# Minibinder mutations against a SnoaL-like domain-containing protein

The target is a SnoaL-like domain-containing protein.

Target sequence: MRWFESSRPSSVTGAPFGDRLPRVLDAFARGDLEEAAGCFSAEAEYREAGAEAVRGREGIAAHFARYAAAGPAWRFEVDEVVRDGDRACVVYRFLVAGGAGEPWRERAGCATVHLDRDGLIAAWREYRG

Starting binder: QDSYPETAEERRELKKELKKRIAGSGVPVDDKIFEAFFNIVVRGGFTYDEIKEELPRFLELQKAKNAAAQ

All structures and binding outcomes here are computational predictions, and none comes from an experiment.

## R11L/A36E/R43V

R11L/A36E/R43V is predicted to weaken binding greatly relative to the starting binder, the first parent sequence. No reliable pose emerges. The binder's R43, in helix 2, forms salt bridges with target E48 and E126, which valine cannot do. A36E puts a charge where alanine rests against target R66 and Y67, while R11L removes a positive charge near target R128. Their effects cannot be separated.

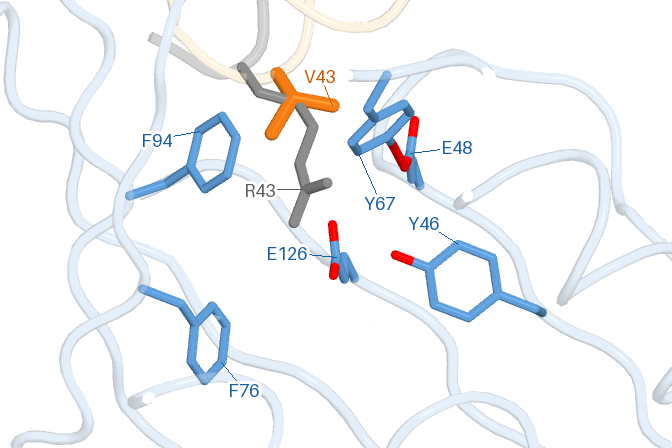
R43V beside target E48, Y67, F94 and E126, with the old side chain gray, the new one orange and target residues blue. In every panel, a dashed line is a polar contact in that particular model; a bond that most other predictions lack is treated as absent in the text.

## E50I

On its own, E50I is predicted to weaken binding sharply, leaving the binder's placement uncertain. In the parent sequence, this helix 3 glutamate lies against target R105 and pairs with its charge. Isoleucine offers only a nonpolar surface, so the salt bridge probably matters.

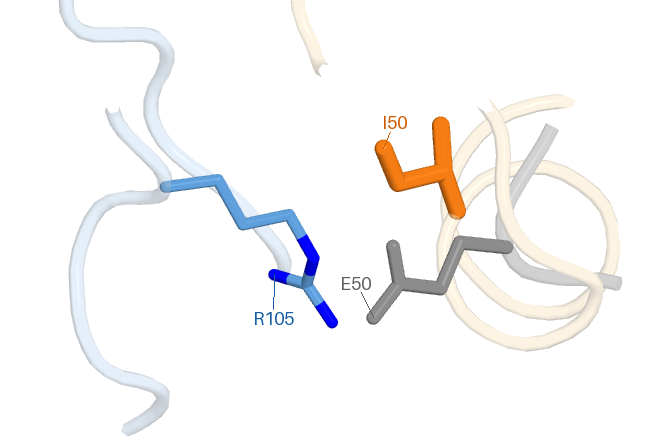
E50I near target R105, with the variant overlaid on the earlier pose.

## G45V

Predicted binding weakens greatly with G45V, and no dependable complex forms. This loop glycine only grazes target R107, so lost contacts explain little. The turn between helices 2 and 3 may need a backbone shape that branched valine resists.

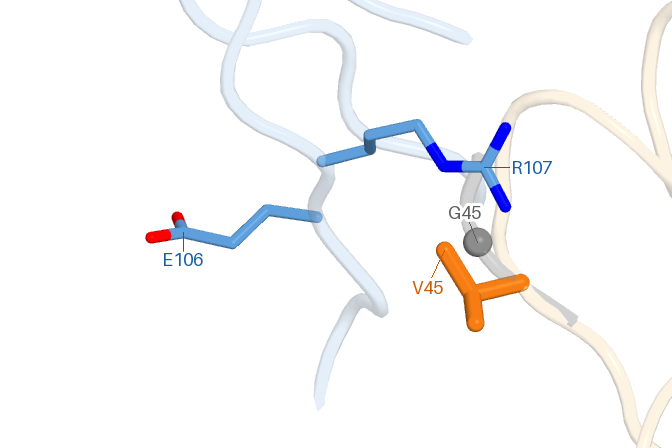
G45V beside target E106 and R107.

## Q62A

Q62A is predicted to weaken binding. The helix 3 glutamine donates a hydrogen bond to the backbone of target A69, whereas alanine makes no lasting contact. Binder E50, F58 and K65 also lose packing, although I40 and R43 gain contacts. The glutamine may help seat the whole helix.

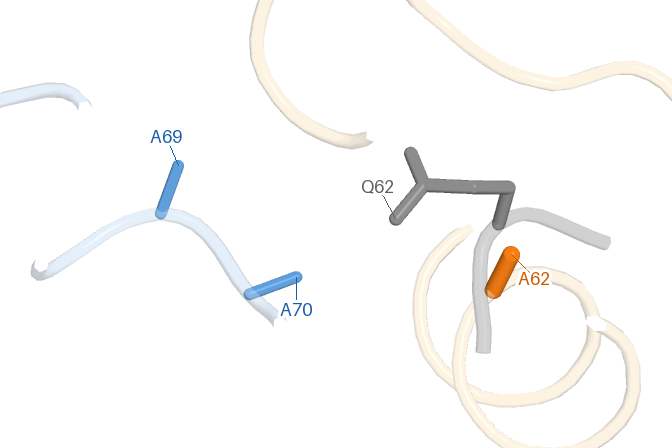
Q62A near target A69 and A70.

## Y4L/F46P/L61D

The candidate Y4L/F46P/L61D is expected to bind far more weakly and has no reliable pose. Proline replaces a loop phenylalanine that covers target V96 and R105, and aspartate puts charge where leucine meets target G71. Either could be costly, while binder Y4 only brushes target R107 in the parent sequence.

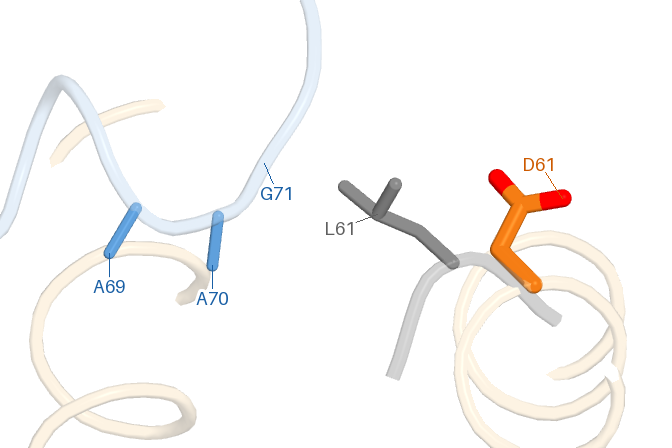
L61D beside target A69, A70 and G71.

## E6R/G45K/E54L

Together, E6R/G45K/E54L are predicted to weaken binding severely, with no trustworthy placement. E6R reverses the charge that pairs with target R107, and G45K adds another positive charge nearby while replacing the loop glycine. Repulsion is plausible but not isolated. E54L alters a marginal contact with target G98 and G99.

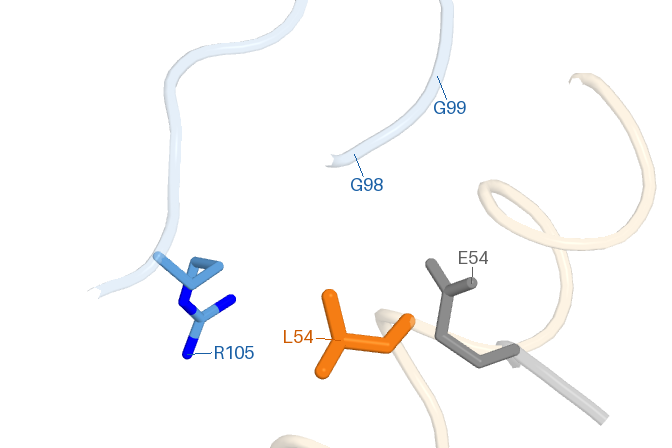
E54L near target G98, G99 and R105.

## E6D/G45Y/F58Q

E6D/G45Y/F58Q greatly weakens predicted binding, and the pose is unresolved. Aspartate keeps the charge facing target R107 but shortens its reach, and glutamine replaces a ring that rests on target A70. Replacing binder G45 again fits a need for glycine, though the other mutations may contribute.

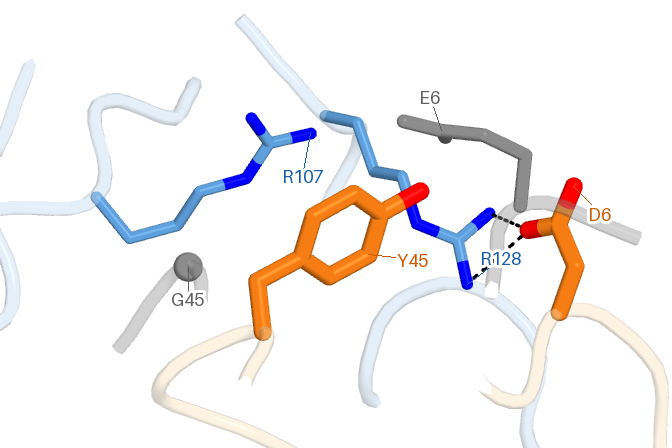
G45Y and E6D near target R107 and R128.

## R43K/E53R/E54A

R43K/E53R/E54A is predicted to strengthen binding and becomes the parent sequence. Binder K43 keeps the packing on target F94 and the salt bridge with E126, but gives up arginine's links to E48 and Y67. Binder I40 now reaches F94 too, while K65 loses its packing on target A69.

In helix 3, R53 brings a like charge near target R105, and A54 drops a faint contact with target G98 and G99. These contacts do not clearly explain the gain, and no single mutation can be credited.

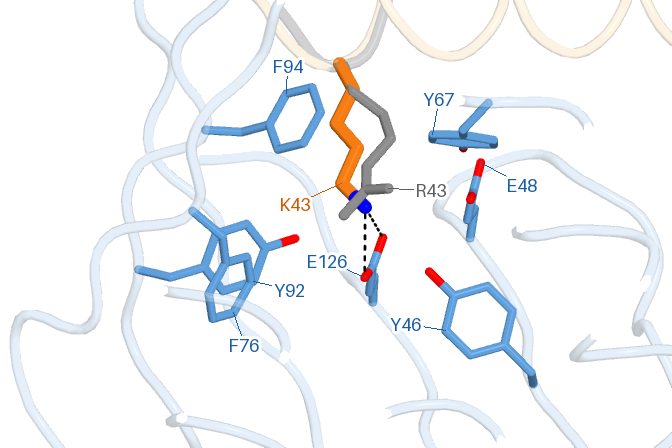
R43K among target E48, Y67, Y92, F94 and E126.

## I33L/E50Y/Q62N

Binding is predicted to weaken markedly with I33L/E50Y/Q62N, which yields no convincing pose. Tyrosine removes the charge pairing with target R105, echoing E50I. However, I33L also reshapes the side chain against target R66 and A69, and Q62N shortens one that only skims target A69 and A70 in this parent sequence.

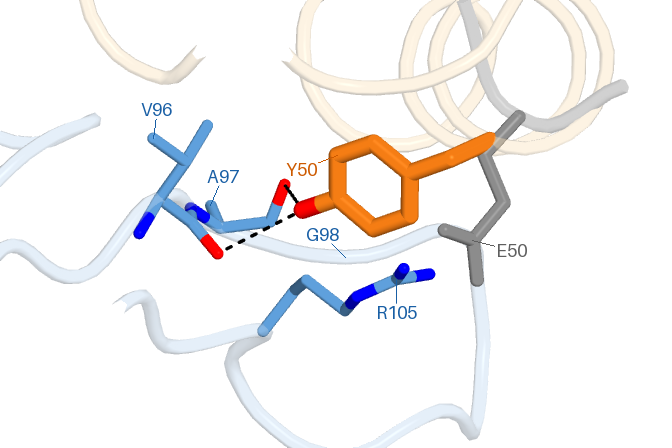
E50Y near target V96, G98 and R105.

## K65A

The single mutation K65A is predicted to weaken binding greatly. Lysine, late in helix 3, hydrogen-bonds to the backbone of target A69. Alanine cannot, and the binder adopts a different pose in which A65 just brushes target R66. The lysine therefore appears to help fix the binder's orientation.

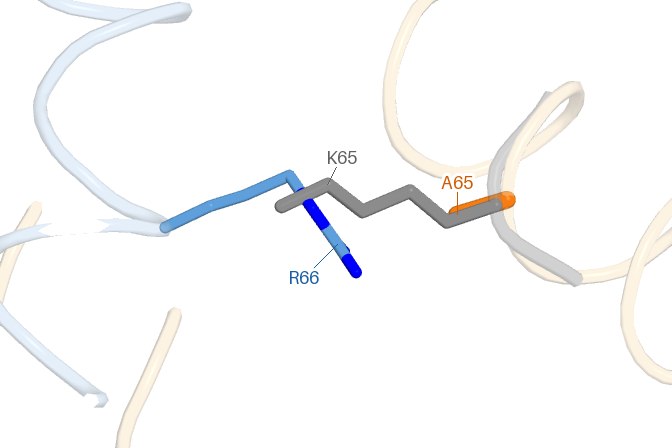
K65A near target R66, with the old binder overlaid on the new pose.

## Y4L/K19R/N39Q

For Y4L/K19R/N39Q, the prediction is much weaker binding. In this parent sequence, binder Y4 hydrogen-bonds to target R107 and packs against R107 and R128, while leucine hardly reaches R107. Binder position 19 stays off the interface, and position 39 makes only glancing contacts around target E48 and Y67 either way. Losing the tyrosine is the likeliest cause, though it is not tested alone.

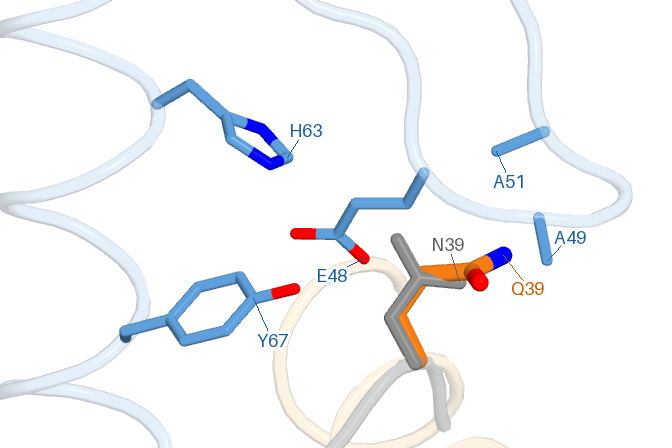
N39Q near target E48, A49, A51, H63 and Y67.

## F46L

F46L is predicted to strengthen binding, and it is carried forward into the parent sequence. Leucine covers target V96 and R105 just as phenylalanine does, but the surroundings shift. Binder G44 gains a backbone-to-backbone hydrogen bond with target E106, binder I40 trades target F94 for W74, and binder R11 packs against target R128. The smaller hydrophobic side chain may let the loop settle closer to the target's strand.

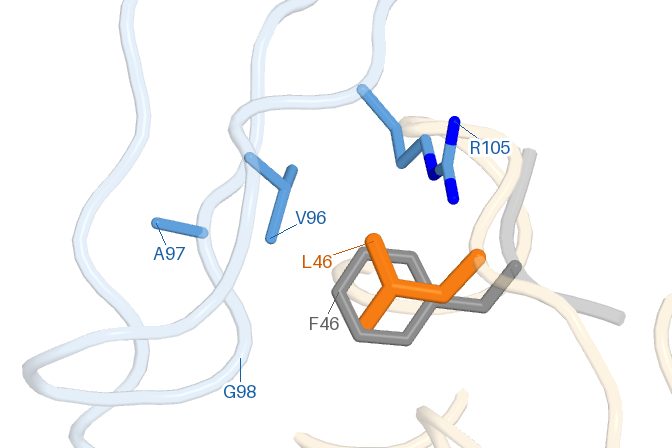
F46L beside target V96, A97, G98 and R105.

## I33E/V42L/A54L

I33E/V42L/A54L is predicted to weaken binding substantially. Glutamate loses isoleucine's packing on target R66 and A69, and L42 loses valine's light contact with target R107 and R128. A54 now rests on target G98, where bulkier leucine manages only glancing contacts. Binder Y4, E6 and R11 also lose interactions, suggesting a wider disturbance than any one contact explains.

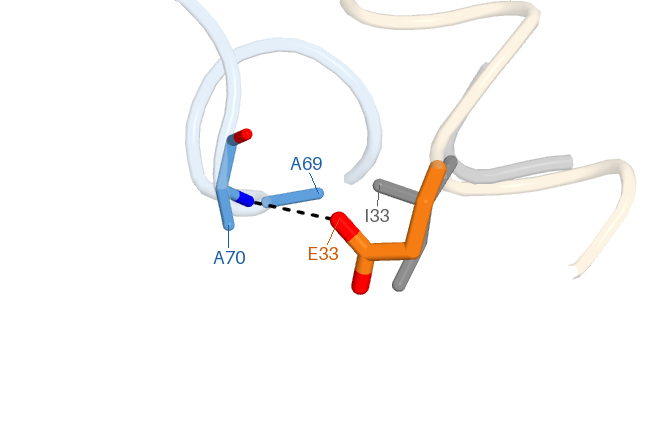
I33E near target A69 and A70, with the old binder overlaid on the new pose.

## Y4R/E6K/F37Y

A large weakening of binding is predicted for Y4R/E6K/F37Y, with no credible pose. Positive charges replace the tyrosine and glutamate that engage target R107, probably repelling it. F37Y also adds a hydroxyl to the ring against target P72, and its share of the loss is unknown.

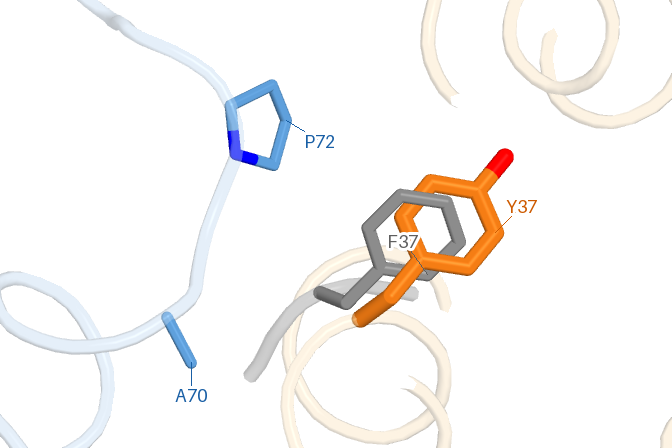
F37Y beside target A70 and P72.

## K43E

Modelled binding weakens with K43E. Glutamate still lies against target F94, but loses lysine's packing on Y92 and pairs with R128 instead of E126. The binder's E6 salt bridge, R11 packing and N39 hydrogen bond also disappear, although I40 regains target F94. The replacement charge pair apparently does not make up for these losses.

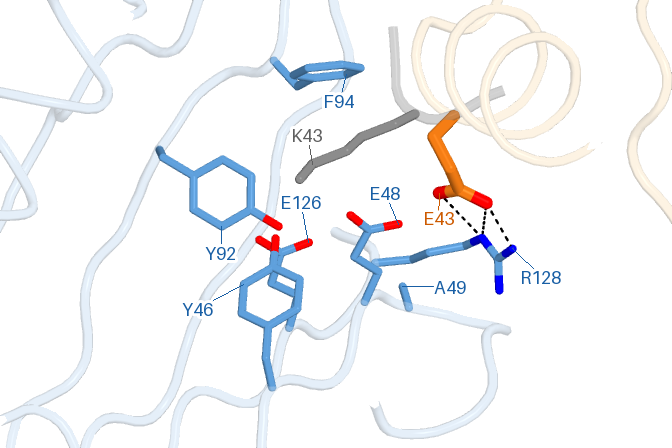
K43E among target E48, Y92, F94, E126 and R128.

## E6D/K32Q/G44H

E6D/K32Q/G44H is predicted to weaken binding heavily. The shorter D6 no longer holds target R107, and Q32 loses lysine's packing on target R66, although it also removes a like-charge pairing. Histidine packs on target F94 and V96, but glycine's backbone hydrogen bond to target E106 is gone. Binder Y4 and R11 lose contacts too, so the cause cannot be narrowed to one mutation.

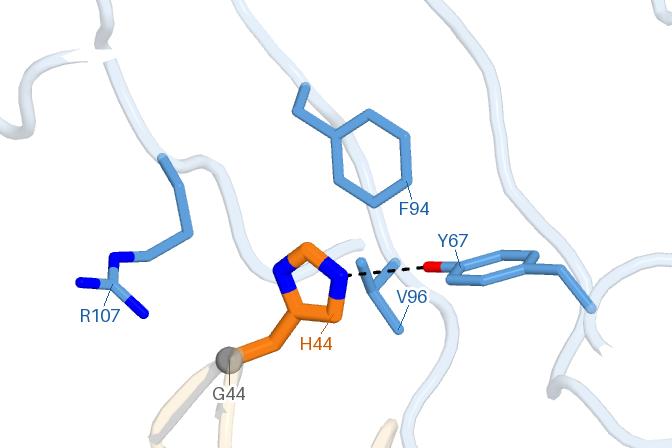
G44H near target Y67, F94, V96 and R107, with the old binder overlaid on the new pose.

## The final design

The best design carries R43K/F46L/E53R/E54A. It is predicted to bind far more strongly than the starting binder, with a confidently modelled interface.

Final sequence: QDSYPETAEERRELKKELKKRIAGSGVPVDDKIFEAFFNIVVKGGLTYDEIKRALPRFLELQKAKNAAAQ

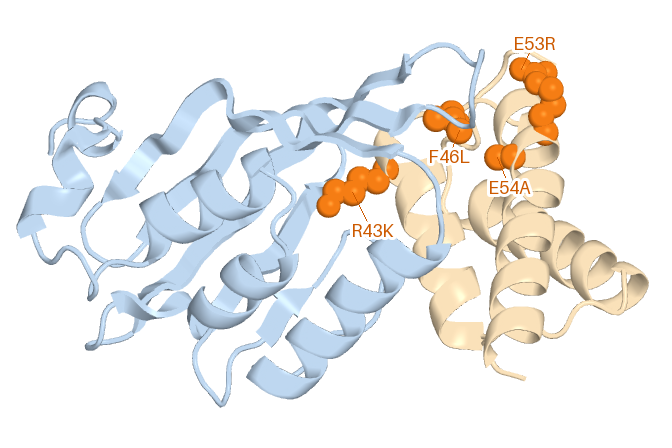
The final complex, with the target pale blue, the binder pale orange and side chains that differ from the start shown as orange spheres.

## What the target wants from a binder

The predictions favor a nonpolar face on binder helix 2, where I33, A36, F37 and I40 cover target R66, Y67, A69, P72, W74 and V96. Binder position 43 suits a long, positive side chain that lies across target Y92 and F94 and reaches E126. Next come G44, with its backbone bond to target E106, and G45, which appears to need to remain glycine. At position 46, leucine is favored over phenylalanine.

Along binder helix 3, the models favor an acid at position 50 for target R105, and long hydrogen-bond donors at 62 and 65 for the backbone of target A69. In the final model, binder R53 and R57 pair with target E102, A54 sits on target G98, and F58 rests on target A70. Near the binder's N-terminus, Y4 and E6 engage target R107. Support for these latter positions comes only from contacts and combined mutations.

The clearest things to avoid, each predicted to weaken binding on its own, are valine at binder position 45, isoleucine at 50, glutamate at 43 and alanine at 62 or 65. With less certainty, the predictions also disfavor positive charge facing target R107 and acidic side chains on the nonpolar face of helix 2.